The target is cytochrome c oxidase subunit 12, mitochondrial, from fungi.

Target sequence: MADQENSPLHTVGFDARFPQQNQTKHCWQSYVDYHKCVNMKGEDFAPCKVFWKTYNALCPLDWIEKWDDQREKGIFAGDINSD

Starting antibody Fv, numbered sequentially along each chain: VH: QVQLQESGPGLVKPSETLSLTCAVSGYSISSLFLAGWIRQPPGKGLEWIGSILGSGFTYYNPSLKSRVTISVDTSKNQFSLKLSSVTAADTAVYYCAGIPDYLGLFDNWGQGTLVTVSS VL: QSVLTQPPSVSAAPGQKVTISCSGSSSKLSLADISWYQQLPGTAPKRLIYDDSKRPSGIPDRFSGSKSGTSATLGITGLQTGDEADYYCGTKIGGSVAVFGGGTKLEIK

Predicted complex (target, then binder):
């Protein structure tokens, strides 16, 4: 199996002393990508599932609950409605 | 082949801290390895306590979160559980478990260790 | 978070077949992958099924899994007395929270 430490999250400026920073960015990006995907394609569009699985696995529950609440209230900062 | 083994005291007094260690062999705990603790009271079902990635990122059962600390020591290839302020309700078999790919659910389980909370 | 509901017990005769259900109340469970575990008396759980329907190496094909919406099913054919065990469904939901069903005791009579 390939070394997962070489994932796309290891970009310019990556600092190996703080590996949790990459997982936080990956969590956030997957959360945004999921909601953007379902807003564009609908909740039944199977290819969105990979983003759901990723953020579901990486993001702390408290963060997900906060972001879900913010989206419901229309104050979420992430760009989930772009075209 | 990945093997996990729990260790720690089998008897803990009420109000004290339950402390367990899980040793992993046959695989190095990488930053993407998901390690977890699950308990089972006698005659009852499985209850997930919490998990940790090899990177140190932790996830806790909301019902236990205030009393649980999970940590990992990659240099020893071990991870640990501390559960504070225990009562008789915490008597259970405690399992450690892991999976090399964090997207899945636990593949490999230790044999389990009974921890009894009693005066 | 969602509760996974299983029947408390099922029974069947040797050689027969049985199904064990696992249902969740949250619509988000349609996105989650279901695993199944066998726990023989006095032993640790052993994963029988992952990703709803896949078998790990070494698990015989008389164990099968399926999922439709928020409901999953474990099927066991050719029942043997050694299949007498507790069976749990499990999944991960938000925040890498692992959730297990209450377990189903399979009795071979």
């Amino acid at each position: 199996m390939a070394d997962q430490e070489n994932s796309p999250l290891h970009t310019v400026g990556f600092d190996a002393r703080f590996p949790q920073q990459n997982q936080t960015k990956h969590c956030w990006q997957s959360y945004v990508d999921y909601h953007k995907c379902v807003n564009m394609k609908g909740e039944d569009f199977a290819p969105c599932k990979v983003f759901w699985k990723t953020y579901n696995a990486l993001c702390p529950l408290d963060w997900i609950e906060k972001w879900d609440d913010q989206r419901e209230k229309g104050i979420f900062a992430g760009d989930i409605n772009s075209d | 082949q990945v093997q996990l083994q729990e260790s720690g005291p089998g008897l803990v007094k009420p109000s004290e801290t339950l402390s367990l260690t899980c040793a992993v062999s046959g695989y190095s705990i990488s930053s993407l390895f998901l390690a977890g603790w699950i308990r089972q009271p006698p005659g009852k079902g499985l209850e997930w306590i919490g998990s940790i990635l090899g990177s140190g990122f932790t996830y806790y059962n909301p019902s236990l979160k205030s009393r649980v600390t999970i940590s990992v020591d990659t240099s020893k290839n071990q991870f640990s559980l501390k559960l504070s302020s225990v009562t008789a309700a915490d008597t259970a078999v405690y399992y450690c478990a892991g999976i090399p790919d964090y997207l899945g659910l636990f593949d490999n389980w230790g044999q389990g260790t009974l921890v009894t909370v009693s005066s | 978070q969602s509760v996974l509901t299983q029947p408390p017990s099922v029974s069947a005769a040797p050689g027969q077949k049985v199904t064990i259900s696992c249902s969740g109340s949250s619509s988000k469970l349609s996105l989650a992958d279901i695993s199944w575990y066998q726990q023989l008396p006095g032993t640790a759980p052993k994963r029988l099924i992952y990703d709803d329907s896949k078998r790990p190496s070494g698990i015989p094909d008389r164990f099968s899994g399926s999922k439709s919406g928020t409901s999953a099913t474990l099927g066991i054919t050719g029942l043997q007395t050694g299949d007498e065990a507790d069976y749990y469904c499990g999944t991960k939901i938000g925040g890498s929270v692992a959730v297990f069903g209450g377990g189903t005791k399979l009795e071979i009579k």

All structures and binding outcomes here come from computation, and none has been measured.

Heavy-chain L32D, in CDR-H1, is predicted to be helpful and becomes the running best. Leucine and aspartate both only graze target Q23, so the local contacts do not explain the gain, although a polar side chain plausibly suits a glutamine neighbour. Elsewhere, light-chain K28 gains a salt bridge with target D68, while heavy-chain K65 loses one with target D62.

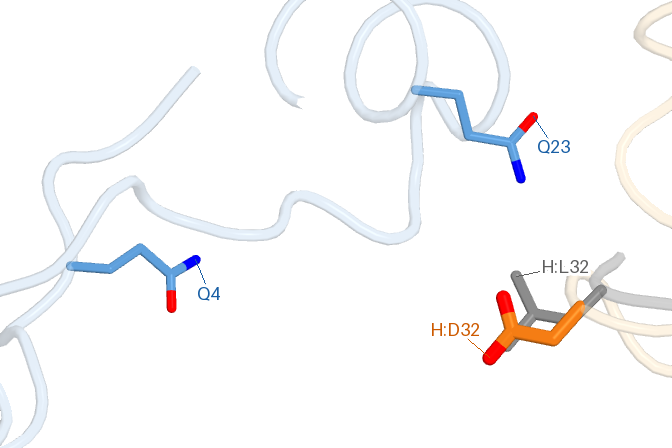
Heavy-chain L32D near target Q4 and Q23, with the old side chain in gray, the new one in orange and target residues in blue. Throughout, dashed lines are the polar contacts of just the one model drawn; the text goes by what most predictions agree on, which may be fewer bonds.

Heavy-chain F57Y, in CDR-H2, lowers predicted affinity. Phenylalanine lies against target Q20 and P60, whereas tyrosine lies against Q20 and Q23 and gains no hydrogen bond through its hydroxyl. The ring may be giving up a nonpolar contact for little in return, even though heavy-chain L103 now reaches target K53. The mutation is dropped.

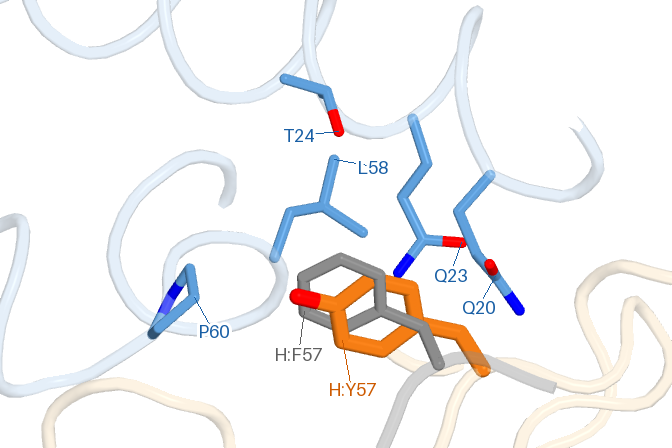
Heavy-chain F57Y with target Q20, Q23, T24, L58 and P60.

Heavy-chain F57Y + light-chain K28F is much less likely to bind, by the model, and is discarded. The mutant cannot be placed reliably on the target, so its contacts are unknown. Phenylalanine cannot keep the salt bridge from K28, in CDR-L1, to target D68. F57Y alone does less damage, which suggests that K28F adds to the loss.

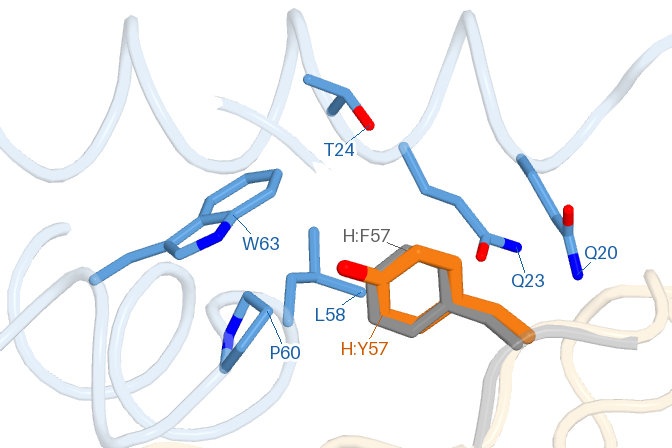
Heavy-chain F57Y with target Q20, Q23, T24, L58, P60 and W63.

The predicted effect of heavy-chain S55L, in CDR-H2, is negative. Serine sits against target P19, but the larger leucine finds no lasting contact. The loop seems to settle differently, with the backbones of heavy-chain L53 and F57 now hydrogen bonding to target Q23 and F57 meeting T24. A small polar residue probably fits here more easily, and serine stays.

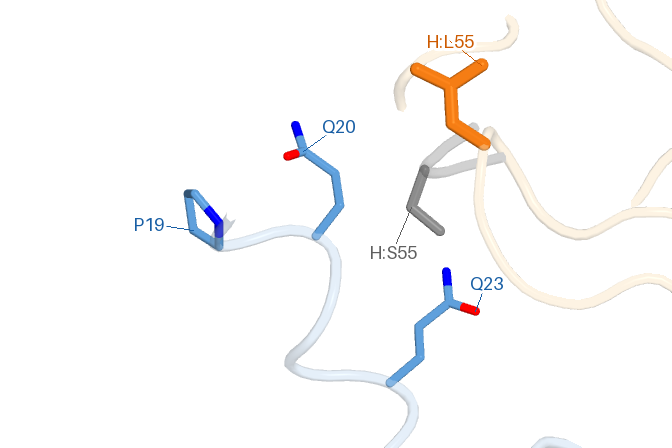
Heavy-chain S55L with target P19, Q20 and Q23.

Light-chain S30R + I93L is expected to be a stronger binder, and both mutations join the running best. In CDR-L1, serine has no consistent contact, while arginine just reaches target E43, in an acidic loop that should welcome a positive charge. In CDR-L3, the backbone hydrogen bond from position 93 to target N56 gives way to a glancing contact. Light-chain L31 gains contact with target Y34, and the salt bridge between light-chain K28 and target D68 disappears. Charge matching is a plausible reason for the gain, but neither mutation is tested alone.

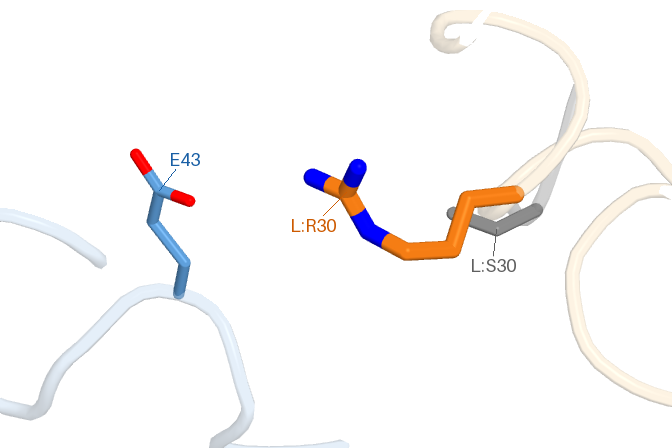
Light-chain S30R beside target E43.

Heavy-chain L103S + light-chain L31F is predicted to be harmless but no improvement, so the running best stands. In CDR-H3, leucine rests on target T54, whereas serine only brushes K53 and A57. In CDR-L1, phenylalanine keeps the contacts with target Y34 and W52 and extends to C48 and K49. Heavy-chain D32 gains a hydrogen bond to target Q23, and heavy-chain G56 loses its backbone bond to Q20. Gains and losses may cancel.

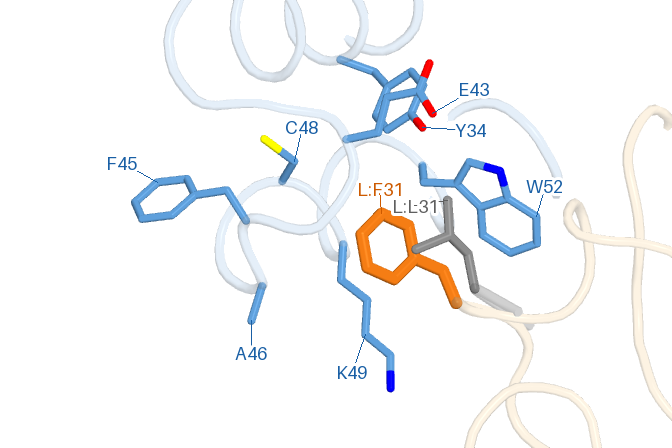
Light-chain L31F with target Y34, E43, F45, A46, C48, K49 and W52.

With heavy-chain G56V + light-chain L31V, predicted affinity is far lower, and neither mutation is kept. No dependable binding position emerges. In the running best, G56 in CDR-H2 makes a backbone hydrogen bond to target Q20, and L31 lies against target Y34 and W52. Valine could restrict the backbone at the first site and be too short at the second, but the two effects cannot be separated.

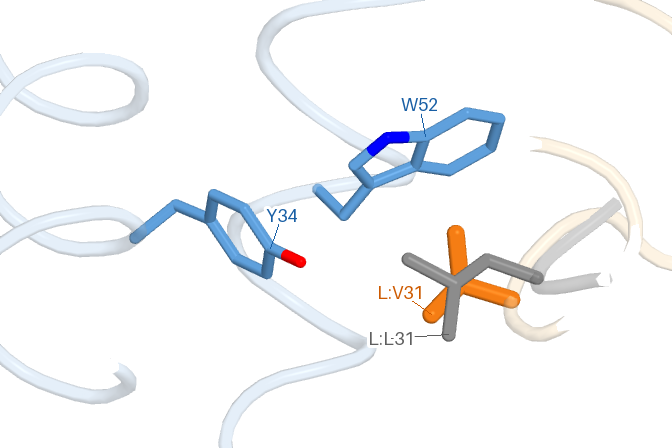
Light-chain L31V with target Y34 and W52.

Heavy-chain S55L + Y59W is expected to be a much weaker binder and is set aside. The model cannot settle on how this mutant docks. In the running best, S55 touches target P19 and hydrogen bonds to Q20 and Q23. Y59, also in CDR-H2, lies on target L58 and hydrogen bonds to the backbone of A57 and L58. Tryptophan is bulkier and lacks the hydroxyl, which may explain why the pair fares worse than S55L alone.

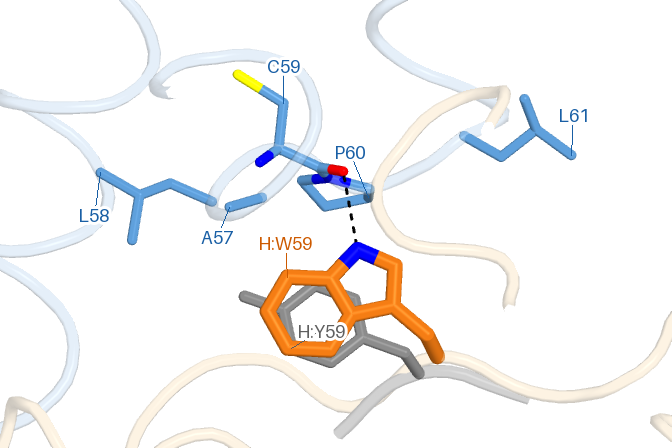
Heavy-chain Y59W with target A57, L58, C59, P60 and L61.

Heavy-chain F57R + Y102L is less likely to bind, by the model. Arginine keeps the contact with target Q20 and trades P60 for a hydrogen bond to T24. In CDR-H3, tyrosine covers target A57 and L58, while leucine reaches only L58. Light-chain S96 also loses its hydrogen bond to the backbone of target A57. A looser hold on this helix may outweigh the new bond, though either mutation could be responsible. Both are dropped.

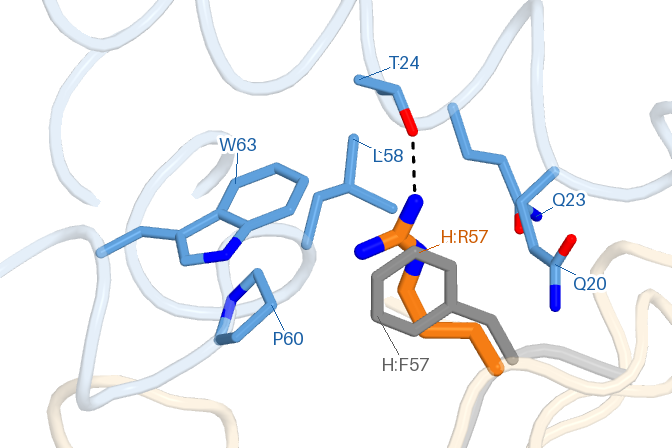
Heavy-chain F57R with target Q20, Q23, T24, L58, P60 and W63.

The predicted effect of heavy-chain S31H + light-chain A32Y is strongly negative, leaving the running best unchanged. In CDR-H1, histidine meets target P19, but the backbone hydrogen bond to Q23 is gone. In CDR-L1, tyrosine touches target W52 just as alanine does. Light-chain L31 loses target Y34, and light-chain K67 comes close to the like-charged target K49. The larger side chains may be nudging the antibody out of its fit.

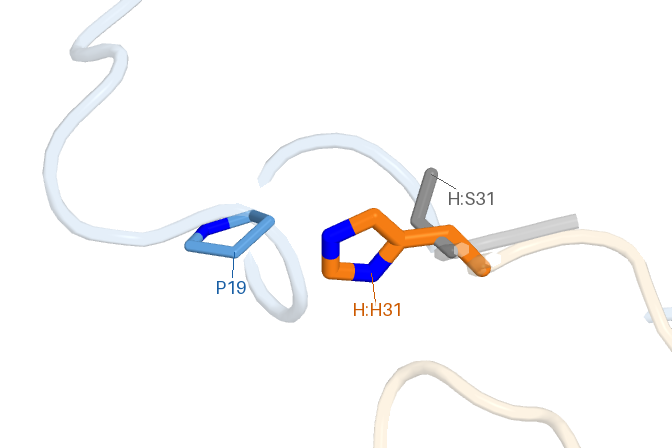
Heavy-chain S31H beside target P19.

Heavy-chain F57N + light-chain S53N raises predicted affinity, and this mutant becomes the running best. Asparagine at 57 exchanges the ring's contacts with target Q20 and P60 for a hydrogen bond to Q23, and heavy-chain D32 now bonds to Q23 too. An amide can both donate and accept hydrogen bonds, making it a natural partner for glutamine. Light-chain position 53, in CDR-L2, has no stable target contact before or after. The contacts therefore point to F57N, although the pairing leaves that unproven.

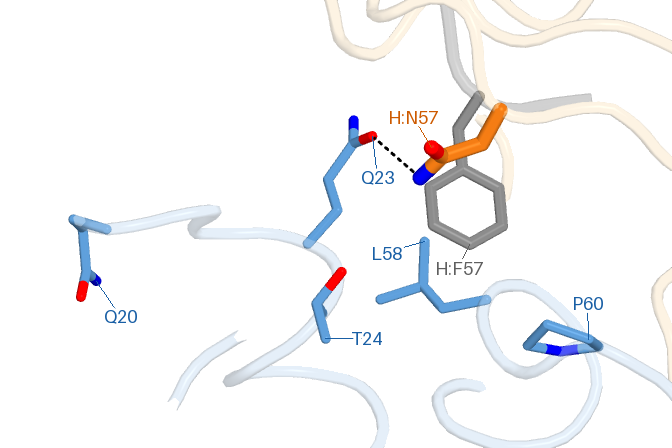
Heavy-chain F57N with target Q20, Q23, T24, L58 and P60.

Light-chain L93H + G95L, both in CDR-L3, is predicted to be very harmful and is rejected. The mutant's placement is too uncertain to read contacts from. In the running best, L93 only skims target W52 and N56, while G95 makes a backbone-to-backbone hydrogen bond with N56. Such a close approach may leave no room for leucine, though the histidine could also contribute.

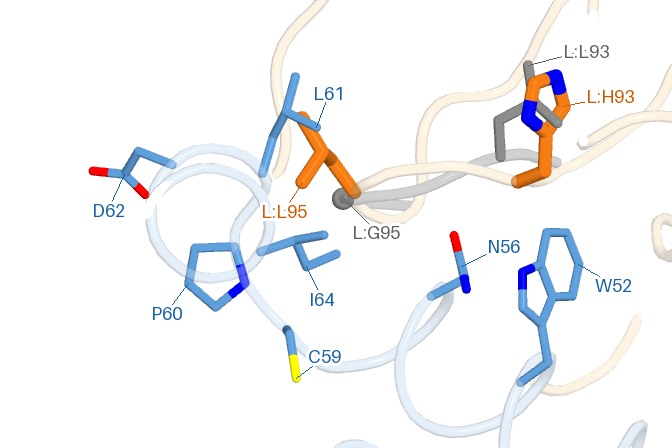
Light-chain L93H + G95L laid onto the earlier design's pose, with target W52, N56, C59, P60, L61, D62 and I64.

Heavy-chain Y102W is expected to be a weaker binder, so tyrosine stays. Tyrosine hydrogen bonds to target H26 while covering A57 and L58. Tryptophan spreads over H26, T54, A57 and L58 but loses that bond. The hydrogen bonds from heavy-chain D32 to target Q23 and from the light-chain G94 backbone to target N56 go as well. The wider ring apparently does not repay the polar contacts it costs.

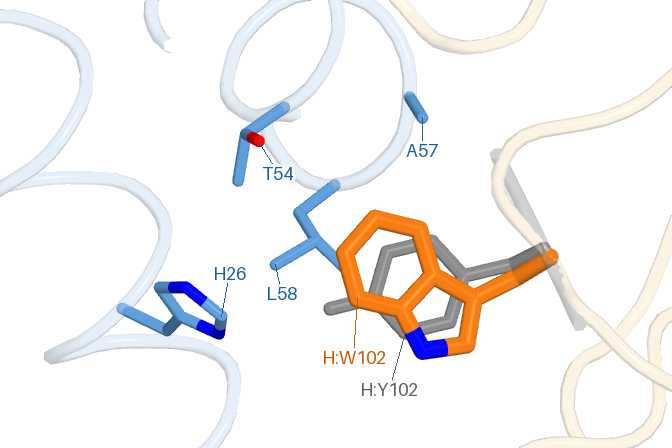
Heavy-chain Y102W with target H26, T54, A57 and L58.

Light-chain L31V + G94I is far less likely to bind, by the model, and is not carried forward. Valine keeps target W52 but falls short of Y34. Isoleucine retains the backbone hydrogen bond to target N56 and adds contacts with L61 and I64. However, light-chain G95 now bonds to N56 in a different way, losing the backbone-to-backbone pairing, and light-chain S96 loses its bond to the target A57 backbone. A distorted CDR-L3, the shorter residue at 31, or both could account for the loss.

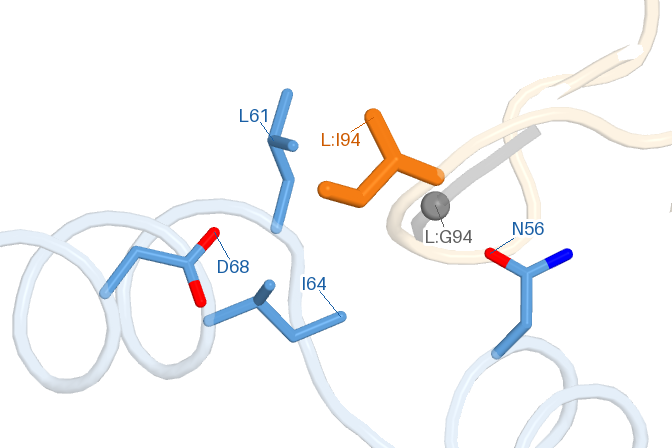
Light-chain G94I with target N56, L61, I64 and D68.

Predicted affinity is lower for heavy-chain N57F + light-chain L93I, which restores two starting residues, and the running best is retained. Phenylalanine lies against target Q20, Q23 and P60, but the hydrogen bonds to Q23 from heavy-chain S31, D32, S55 and N57 all vanish. At light-chain position 93, a faint contact with target N56 remains and one with W52 is lost. This supports the idea that Q23 is better served by hydrogen bonds than by a ring, without isolating position 57.

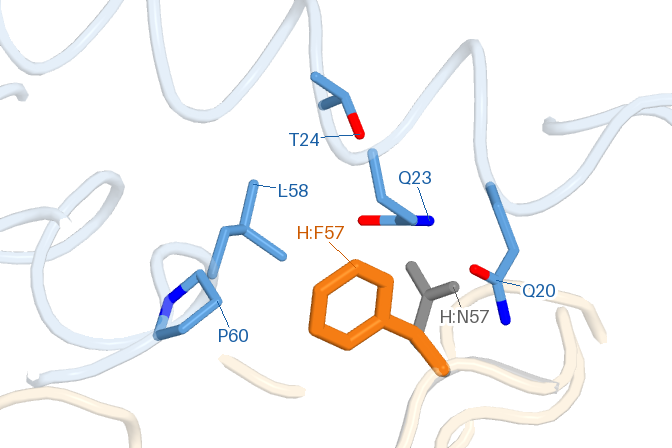
Heavy-chain N57F, with the old binder laid onto the new pose, beside target Q20, Q23, T24, L58 and P60.

Heavy-chain D32I + Y59L has a strongly negative predicted effect and is discarded. D32 hydrogen bonds to target Q23, and Y59 both lies on target L58 and bonds to its backbone. Neither replacement holds a contact, and the antibody shifts on the target. Removing polar anchors from two loops at once probably loosens the fit, though each mutation's share is unknown.

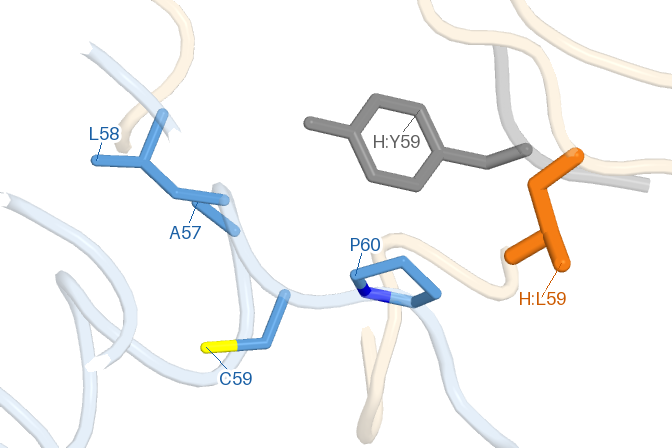
Heavy-chain Y59L with target A57, L58, C59 and P60.

The best design overall carries heavy-chain L32D + F57N and light-chain S30R + S53N + I93L. It is expected to be a much stronger binder than the starting antibody, and its modelled interface is moderately confident.

Final sequence: VH: QVQLQESGPGLVKPSETLSLTCAVSGYSISSDFLAGWIRQPPGKGLEWIGSILGSGNTYYNPSLKSRVTISVDTSKNQFSLKLSSVTAADTAVYYCAGIPDYLGLFDNWGQGTLVTVSS VL: QSVLTQPPSVSAAPGQKVTISCSGSSSKLRLADISWYQQLPGTAPKRLIYDDNKRPSGIPDRFSGSKSGTSATLGITGLQTGDEADYYCGTKLGGSVAVFGGGTKLEIK

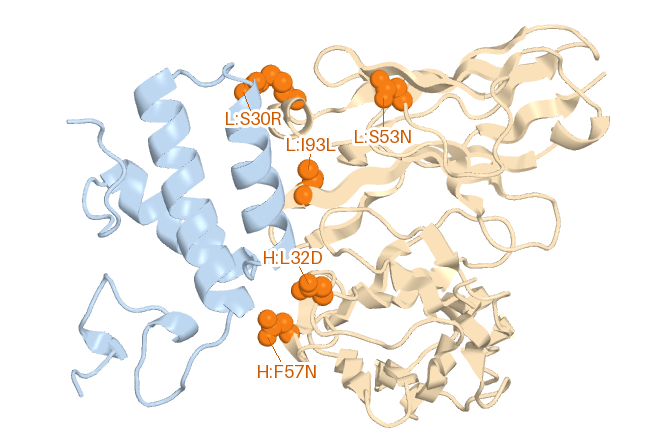
The whole final complex, with the target in pale blue, the binder in pale orange and side chains that differ from the start as orange spheres.

Against this target, the predictions favor compact polar residues around target Q23, which hydrogen bonds to the backbone of heavy-chain S31 and to heavy-chain D32, S55 and N57. They favor tyrosine at heavy-chain 59 and 102, where the rings cover target L58 while the residues hydrogen bond to the L58 backbone and H26, respectively. Light-chain G94, G95 and S96 bind target N56 through their backbones, with S96 also holding A57, and the glycines appear best left alone.

Target Y34 and W52 seem to want a sizeable hydrophobic residue at light-chain 31, leucine or possibly phenylalanine, beside a small A32. Opposite charges complete the modelled interface: light-chain R30 forms a salt bridge with target D44 and bonds to the E43 backbone, while light-chain D33 pairs with target K49 and K53.

The predictions disfavor leucine at heavy-chain 55, tyrosine at heavy-chain 57 and tryptophan at heavy-chain 102. Replacing heavy-chain Y59, shortening light-chain L31 to valine and enlarging the interface glycines also look risky, though these are seen only in paired mutants. In general, avoid added bulk that comes at the cost of hydrogen bonds to target Q23, N56 or the A57 and L58 backbone.